# Antibody Fv mutations against a Klebsiella pneumoniae FimD/PapC N-terminal domain-containing protein

Target sequence: QGMASVNGPDTPTGEYLVDVIVNGTLIKSGVKIRFSPVNGGQRTEPCLPLSLMQAAQVKSLPDNALQNSCRPLRDWVSRGEWQFDSATLQLRLTLPMSELMHRPRGY

Starting Fv, numbered sequentially along each chain: VH: QVQLVQSGAELKKPGASVKLSCKASGYTSTNSFMSWVKQATGQGLEWIGEINLRDGDAYYNEKFKGRATLTADKSTSTAYMELRSLRSEDSAVYFCARRASGRAFGIWGTGTTVTVSS VL: DIQMTQSPSSLSASVGDRVTITCKASDHAFKRVAWYQQKPGQAPRLLISGASKLETGVPSRFSGSGTGKDYTLTISSLQPEDFATYYCQQDLPIPLTFGGGTKVEIK

Structure prediction before any mutation:
């Protein structure tokens, strides 16, 4: 028991201007993120745009420019985790280093 | 410290446009947001939208999207709000405001009165 | 969208009275609630942020409390300069929304 109290009440469905932190580093401030219901439950999850995944330097992103599309974190990074703190409006993404790009030096 | 200096009162006819300015005096922040808030005479407060002065990204209350345009001039620390196709219900005081820590509006301009009359 | 329902819309009080103003959010606001004071012809002045954080320079007779959907501004001993209109505001999802205001008048 106590599973329902681990994270407190879910973030209500809506759009939020959040700070996005990837692996402890702030990468963007004031990003508009929609929280949407997860099927069959009261939980919500953030819908993440391609541009945010690009800013986070995620590998192997699609080249197609799907306008206004966003996806749950698991669709971008299957072993990624997210945490949202409604009190501070911080969206923390924990991404495996194997999923992130390595930049060549001298470029 | 930081003060928000707003442009002067405007008298407009229905159908016209107005562009209001809000200049941050003493502003030095590199990560700053500016919001715009409407208050019709004797009425409450209504959030219009917000612009990130650093990169120019703007977000709107859907009620105003399509008629309001938020812009900024980073070199002069000035935010602008243009409201098009003015109607009599647009008559109001328009405030600019900056977030304090935690995103509440800690710094407000003195407001610009816009009057729309035929 | 989160709507903020503020009550009462007006009240009459005497100097020295304890005044309580309430604000109900239509969904959980996660203590992302601010309170403002506005006098005629002036811009609003921030009193409280984060439901309970007193802003610098605001007298300690002002306090805020609440959690979930229910938030309260209290003036412990009303002073002559406190006759004004008070607004609550949620700053969680956009659009940011204000309560309808409470006008505090001298009895």
């Amino acid at each position: 028991q106590g599973m329902a109290s681990v994270n407190g009440p879910d973030t209500p469905t809506g759009e939020y201007l959040v700070d996005v932190i990837v692996n402890g580093t702030l990468i963007k401030s004031g990003v508009k993120i929609r929280f949407s219901p997860v099927n069959g439950g009261q939980r919500t999850e953030p819908c993440l745009p391609l541009s945010l995944m690009q800013a986070a330097q995620v590998k192997s992103l699609p080249d197609n420019a799907l306008q206004n599309s966003c996806r749950p974190l698991r669709d971008w990074v299957s072993r990624g985790e997210w945490q949202f703190d409604s009190a501070t409006l911080q969206l923390r993404l924990t991404l495996p280093m194997s999923e992130l790009m390595h930049r060549p030096r001298g470029y | 410290q930081v003060q928000l200096v707003q442009s002067g009162a405007e008298l407009k006819k229905p159908g016209a446009s107005v562009k209001l300015s809000c200049k941050a005096s003493g502003y030095t922040s590199t990560n700053s947001f500016m919001s715009w808030v409407k208050q019709a005479t004797g009425q409450g407060l209504e959030w219009i939208g917000e612009i990130n002065l650093r990169d120019g990204d703007a977000y709107y209350n859907e009620k105003f999207k399509g008629r309001a345009t938020l812009t900024a001039d980073k070199s002069t620390s000035t935010a602008y709000m243009e409201l098009r196709s003015l109607r009599s219900e647009d008559s109001a005081v328009y405030f600019c405001a900056r977030r304090a820590s935690g995103r509440a509006f800690g710094i407000w301009g003195t407001g610009t009165t816009v009057t729309v009359s035929s | 969208d989160i709507q903020m329902t503020q009550s009462p819309s007006s009240l009459s009080a005497s100097v020295g009275d304890r005044v309580t103003i309430t604000c109900k959010a239509s969904d959980h606001a996660f203590k992302r609630v601010a309170w403002y004071q506005q006098k005629p012809g002036q811009a609003p002045r921030l009193l409280i942020s984060g439901a309970s954080k007193l802003e610098t320079g605001v007298p300690s007779r002002f306090s805020g409390s609440g959690t979930g959907k229910d938030y309260t501004l209290t003036i412990s001993s009303l002073q002559p300069e406190d006759f004004a209109t008070y607004y609550c505001q949620q700053d969680l999802p956009i659009p940011l929304t204000f309560g309808g205001g409470t006008k505090v008048e001298i009895k």

All structures and binding outcomes here were predicted, with no experimental affinity data behind them.

## Heavy-chain R103G

Heavy-chain Arg103, in CDR-H3, formed a salt bridge with target Asp19, hydrogen-bonded to the Leu17 backbone and lay against Leu17 and Leu89. The R103G mutant was predicted to bind far more loosely than the parent sequence. It had no reliable pose, probably because glycine offers neither the reach nor the charge to engage these strand residues.

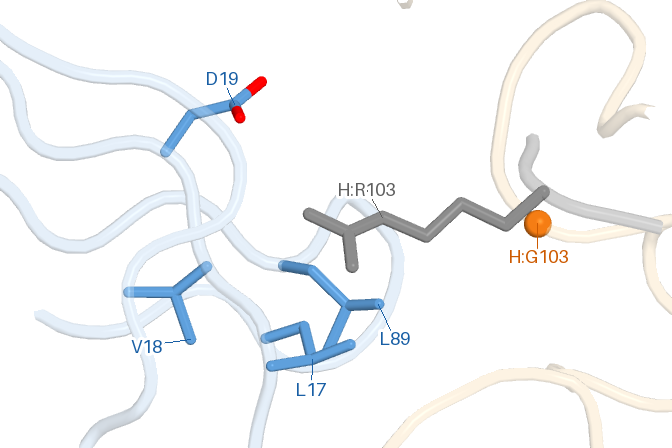
Heavy-chain R103G is overlaid on the parent pose near target Leu17, Asp19 and Leu89, with the old side chain gray, the new orange and target residues blue. Throughout, dashed lines are the polar contacts of just the one model drawn; the text goes by what most predictions agree on, which may be fewer bonds.

## Light-chain L92F

Light-chain Leu92, in CDR-L3, contacted target Tyr16 and Ser86. With L92F, predicted binding dropped sharply. The complex could not be modelled with confidence, suggesting that a rigid ring fitted this space poorly.

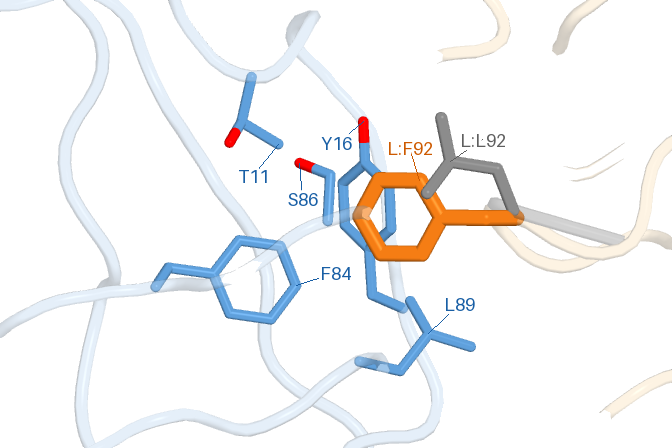
Light-chain L92F is overlaid on the parent pose near target Tyr16, Ser86 and Leu89.

## Light-chain L92Y

L92Y replaced the same leucine beside target Tyr16 and Ser86. Relative to the parent sequence, it made the computed interaction much weaker. The pose was again uncertain, so ring bulk, with or without a hydroxyl, was the likely difficulty.

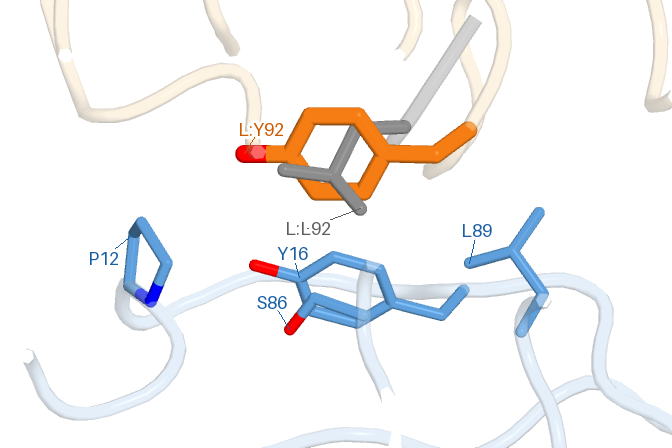
Light-chain L92Y is overlaid on the parent pose near target Tyr16, Ser86 and Leu89.

## Light-chain R32T

Light-chain Arg32, in CDR-L1, touched target Ser86, Ala87 and Leu89 and hydrogen-bonded to the Ala87 backbone. The R32T mutant performed far worse than the parent sequence in the predictions. No dependable pose emerged; threonine was probably too short to reach that loop.

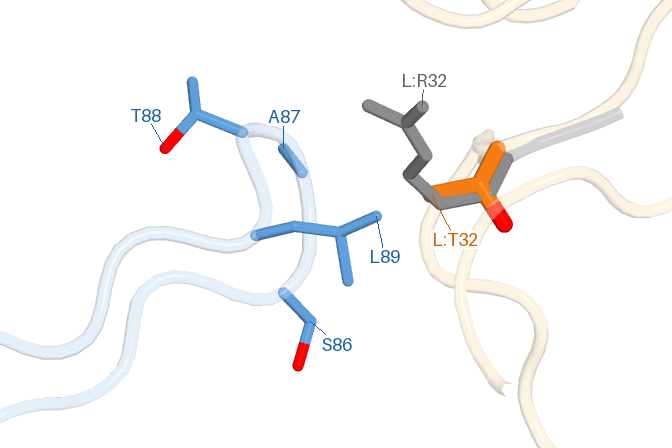
Light-chain R32T is overlaid on the parent pose near target Ser86, Ala87 and Leu89.

## Light-chain R32Q

R32Q put a longer neutral side chain in place of the arginine bonded to target Ala87. Predicted affinity was greatly reduced. The binding mode was unresolved, implying that an amide could not supply arginine's combination of length and charge.

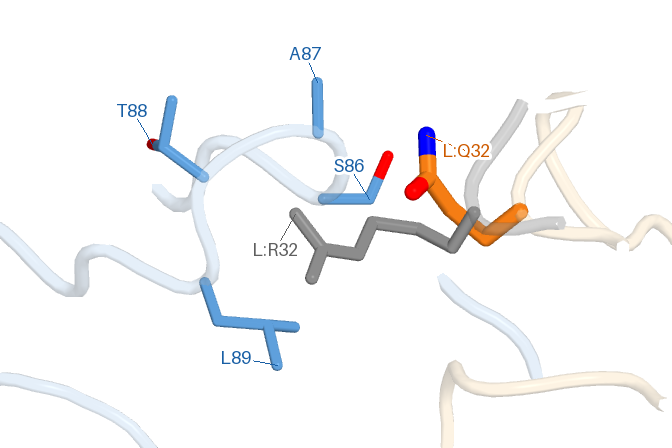
Light-chain R32Q is shown with target Ser86, Ala87 and Leu89.

## Light-chain I94V

Light-chain Ile94, in CDR-L3, shared a backbone-to-backbone hydrogen bond with target Glu15 and rested against Glu15 and Leu17. The I94V mutant was predicted to bind far more loosely. It lacked a trustworthy pose. Valine has the same backbone groups, so lost side-chain packing may have mattered, although the effect was large for one carbon.

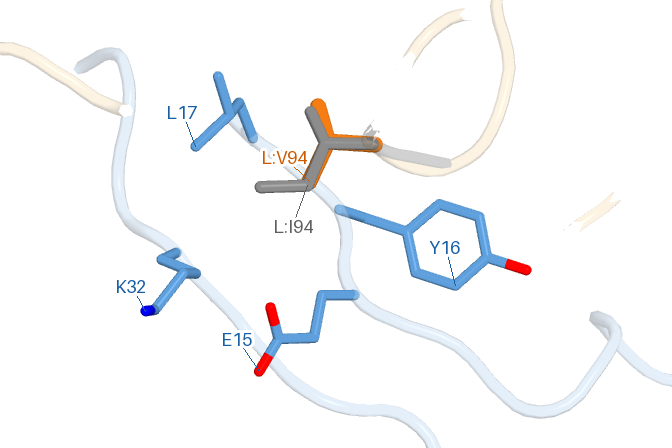
Light-chain I94V is shown with target Glu15, Leu17 and Lys32.

## Heavy-chain G102S

Heavy-chain Gly102, in CDR-H3, had no persistent target contact. With G102S, predicted binding rose, and the mutant became the parent sequence. Serine made no lasting contact either, although heavy-chain Phe33 now reached target Ser29. The contacts did not clearly explain the gain; serine may have restrained the loop beside Arg103.

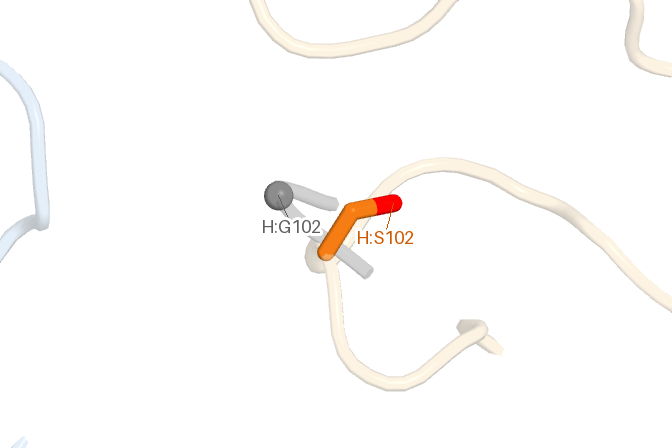
Heavy-chain G102S is shown with no target residue near enough to draw.

## Light-chain R32Y

In the new parent sequence, light-chain Arg32 bonded to the target Ala87 backbone and touched Ala87 and Leu89. R32Y made the computed interaction much weaker. No reliable pose was found, perhaps because a rigid phenol could not place its donor where flexible arginine did.

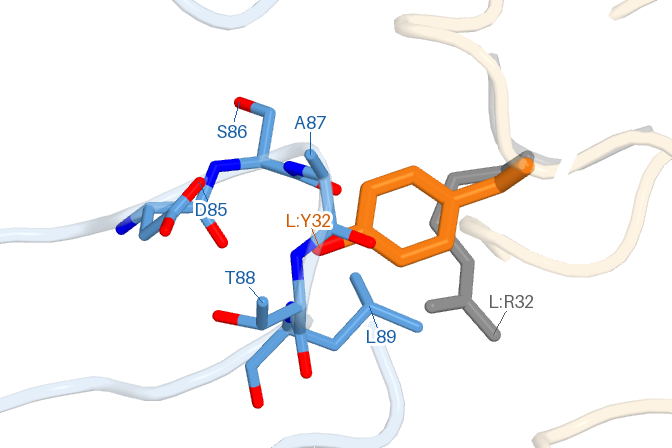
Light-chain R32Y is overlaid on the parent pose near target Ser86, Ala87 and Leu89.

## Light-chain F30Y

Light-chain Phe30, in CDR-L1, lay against target Pro9, Asp10, Pro12 and Ser86. The F30Y mutant was predicted to perform far worse than the parent sequence. Tyrosine kept most of that packing and hydrogen-bonded to the Pro9 and Asp10 backbone, while light-chain Arg32 gained contact with target Ser86. These contacts did not account for the loss, though burying a hydroxyl may have cost more than its bonds returned.

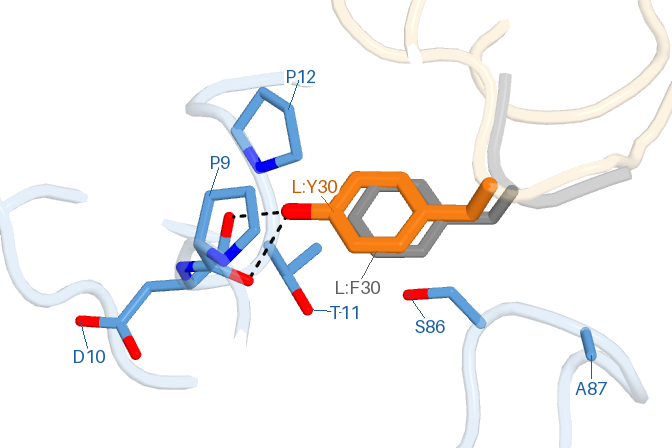
Light-chain F30Y is shown with target Pro9, Asp10, Pro12 and Ser86.

## Light-chain L96W

Light-chain Leu96, in CDR-L3, did not consistently touch the target. After L96W, predicted affinity improved, and the mutation was carried forward. Tryptophan reached target Leu17, and light-chain Leu92 gained contact with target Leu89. The added hydrophobic packing apparently outweighed the loss of the salt bridge between heavy-chain Arg103 and target Asp19.

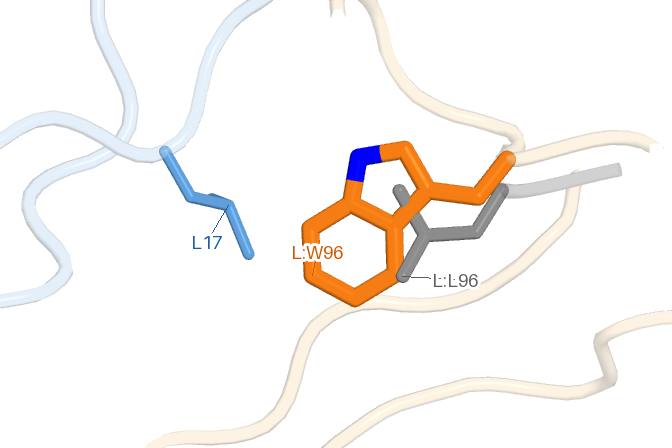
Light-chain L96W is shown with target Leu17.

## Light-chain R32H

Light-chain Arg32 now contacted only target Ala87, still bonding to its backbone. The R32H mutant was predicted to bind more loosely than the parent sequence. Histidine touched target Ala87 and Leu89 but bonded to the Ser86 backbone instead, and light-chain Phe30 and Leu92 both lost target Ser86. The shorter donor probably shifted the fit against this loop.

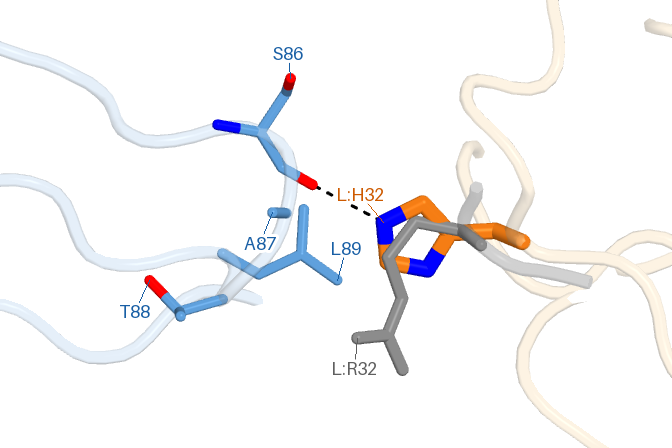
Light-chain R32H is shown with target Ser86, Ala87 and Leu89.

## Heavy-chain Y59I

Heavy-chain Tyr59, in CDR-H2, spanned target Leu17 and Lys32. With Y59I, computed binding dropped. Isoleucine retained only Leu17, heavy-chain Phe33 lost target Ser29 and Gly30, and light-chain Ile94 lost target Leu17. The broad ring seemed to support neighboring contacts as well as its own.

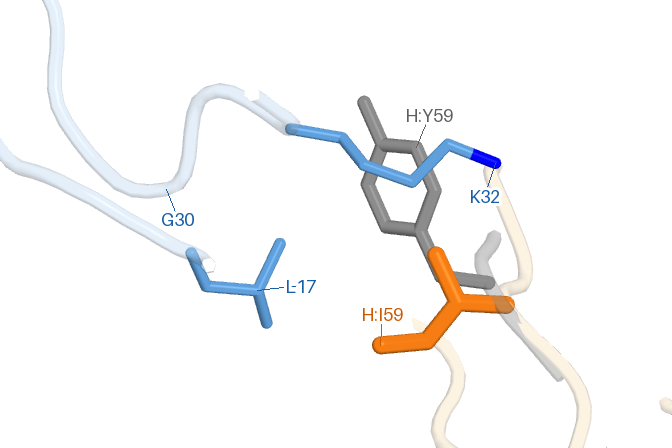
Heavy-chain Y59I is shown with target Leu17, Gly30 and Lys32.

## Light-chain L92P

Light-chain Leu92 by now touched target Tyr16, Ser86 and Leu89. L92P made the predicted interaction weaker. Proline kept only Tyr16. Together with the aromatic mutants, this suggested a space suited to leucine's size and shape.

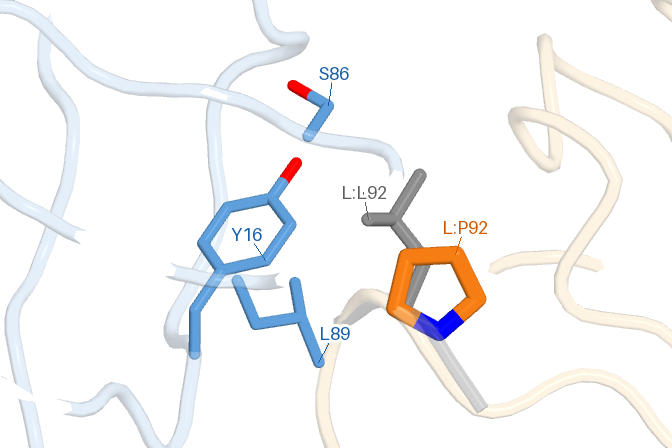
Light-chain L92P is shown with target Tyr16, Ser86 and Leu89.

## Light-chain P93V

Light-chain Pro93, in CDR-L3, contacted only target Tyr16. The P93V mutant performed on par with the parent sequence in the predictions and was not retained. Valine added target Gly14 and the heavy-chain Arg103 salt bridge returned, but light-chain Leu92 lost target Leu89. These changes may have offset one another.

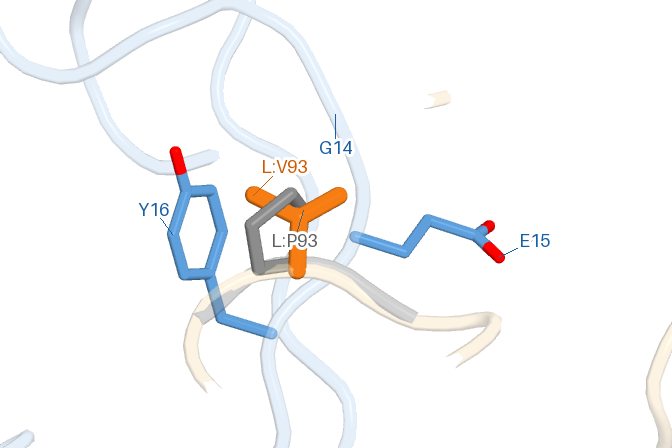
Light-chain P93V is shown with target Gly14 and Tyr16.

## Light-chain P93M

P93M replaced the same proline beside target Tyr16. Predicted affinity improved, and this mutant became the parent sequence. Methionine touched target Pro12, Gly14 and Tyr16. The salt bridge returned and the Leu89 contact was lost just as with valine, so the longer reach to Pro12 was the likely advantage.

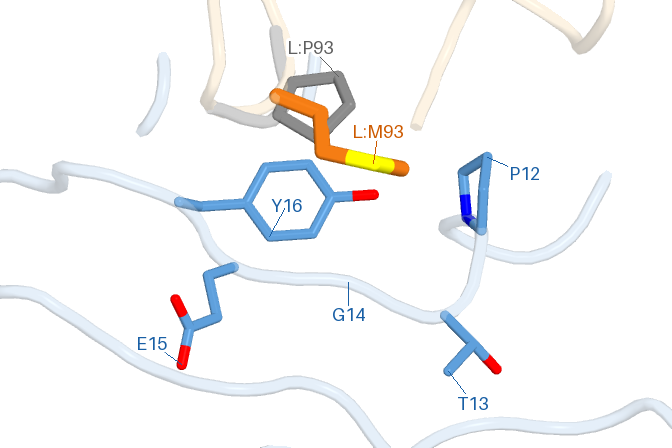
Light-chain P93M is shown with target Pro12, Gly14 and Tyr16.

## Heavy-chain G106D

Heavy-chain Gly106, in CDR-H3, made no stable target contact. The G106D mutant was predicted to bind about as tightly as the parent sequence and was not kept. Aspartate made no stable contact either. Heavy-chain Arg103 lost its bonds to target Leu17 and Asp19 and its packing against Leu89. In possible compensation, heavy-chain Ser101 hydrogen-bonded to target Asp19 and light-chain Arg32 touched target Leu89.

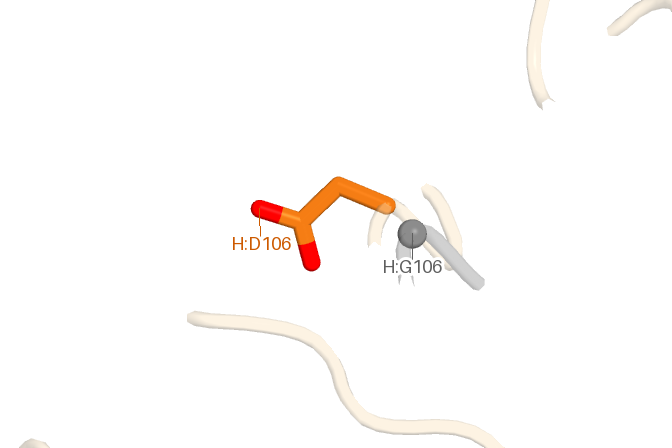
Heavy-chain G106D is shown with no target residue near enough to draw.

## Final design

The best design combined heavy-chain G102S with light-chain P93M/L96W. It was predicted to bind far better than the starting Fv, with a confidently modelled interface.

Final sequence: VH: QVQLVQSGAELKKPGASVKLSCKASGYTSTNSFMSWVKQATGQGLEWIGEINLRDGDAYYNEKFKGRATLTADKSTSTAYMELRSLRSEDSAVYFCARRASSRAFGIWGTGTTVTVSS VL: DIQMTQSPSSLSASVGDRVTITCKASDHAFKRVAWYQQKPGQAPRLLISGASKLETGVPSRFSGSGTGKDYTLTISSLQPEDFATYYCQQDLMIPWTFGGGTKVEIK

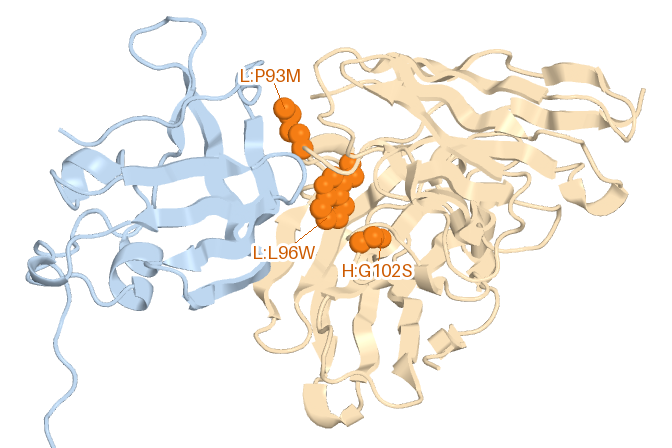
The final complex is shown with the target pale blue, the Fv pale orange and the mutated side chains as orange spheres.

## What the predictions favored

Around target Tyr16 and Leu17, the predictions favored closely fitted hydrophobic side chains: light-chain leucine at 92, long and flexible methionine at 93, isoleucine at 94 and tryptophan at 96, with aromatic heavy-chain Tyr59 bridging to target Lys32. The target's Pro9–Pro12 loop favored the nonpolar ring of light-chain Phe30.

Two arginines supplied long hydrogen-bond donors, light-chain Arg32 to the target Ala87 backbone and heavy-chain Arg103 to the target Leu17 backbone and Asp19, although that salt bridge appeared dispensable. Serine was preferred to glycine at heavy-chain 102, even without direct contact.

The predictions argued against any tested replacement of these arginines, aromatic rings or proline at light-chain 92, a hydroxyl on light-chain Phe30, and smaller side chains at light-chain 94 or heavy-chain 59. Gains came from positions that had made little or no contact, with the established anchors left in place.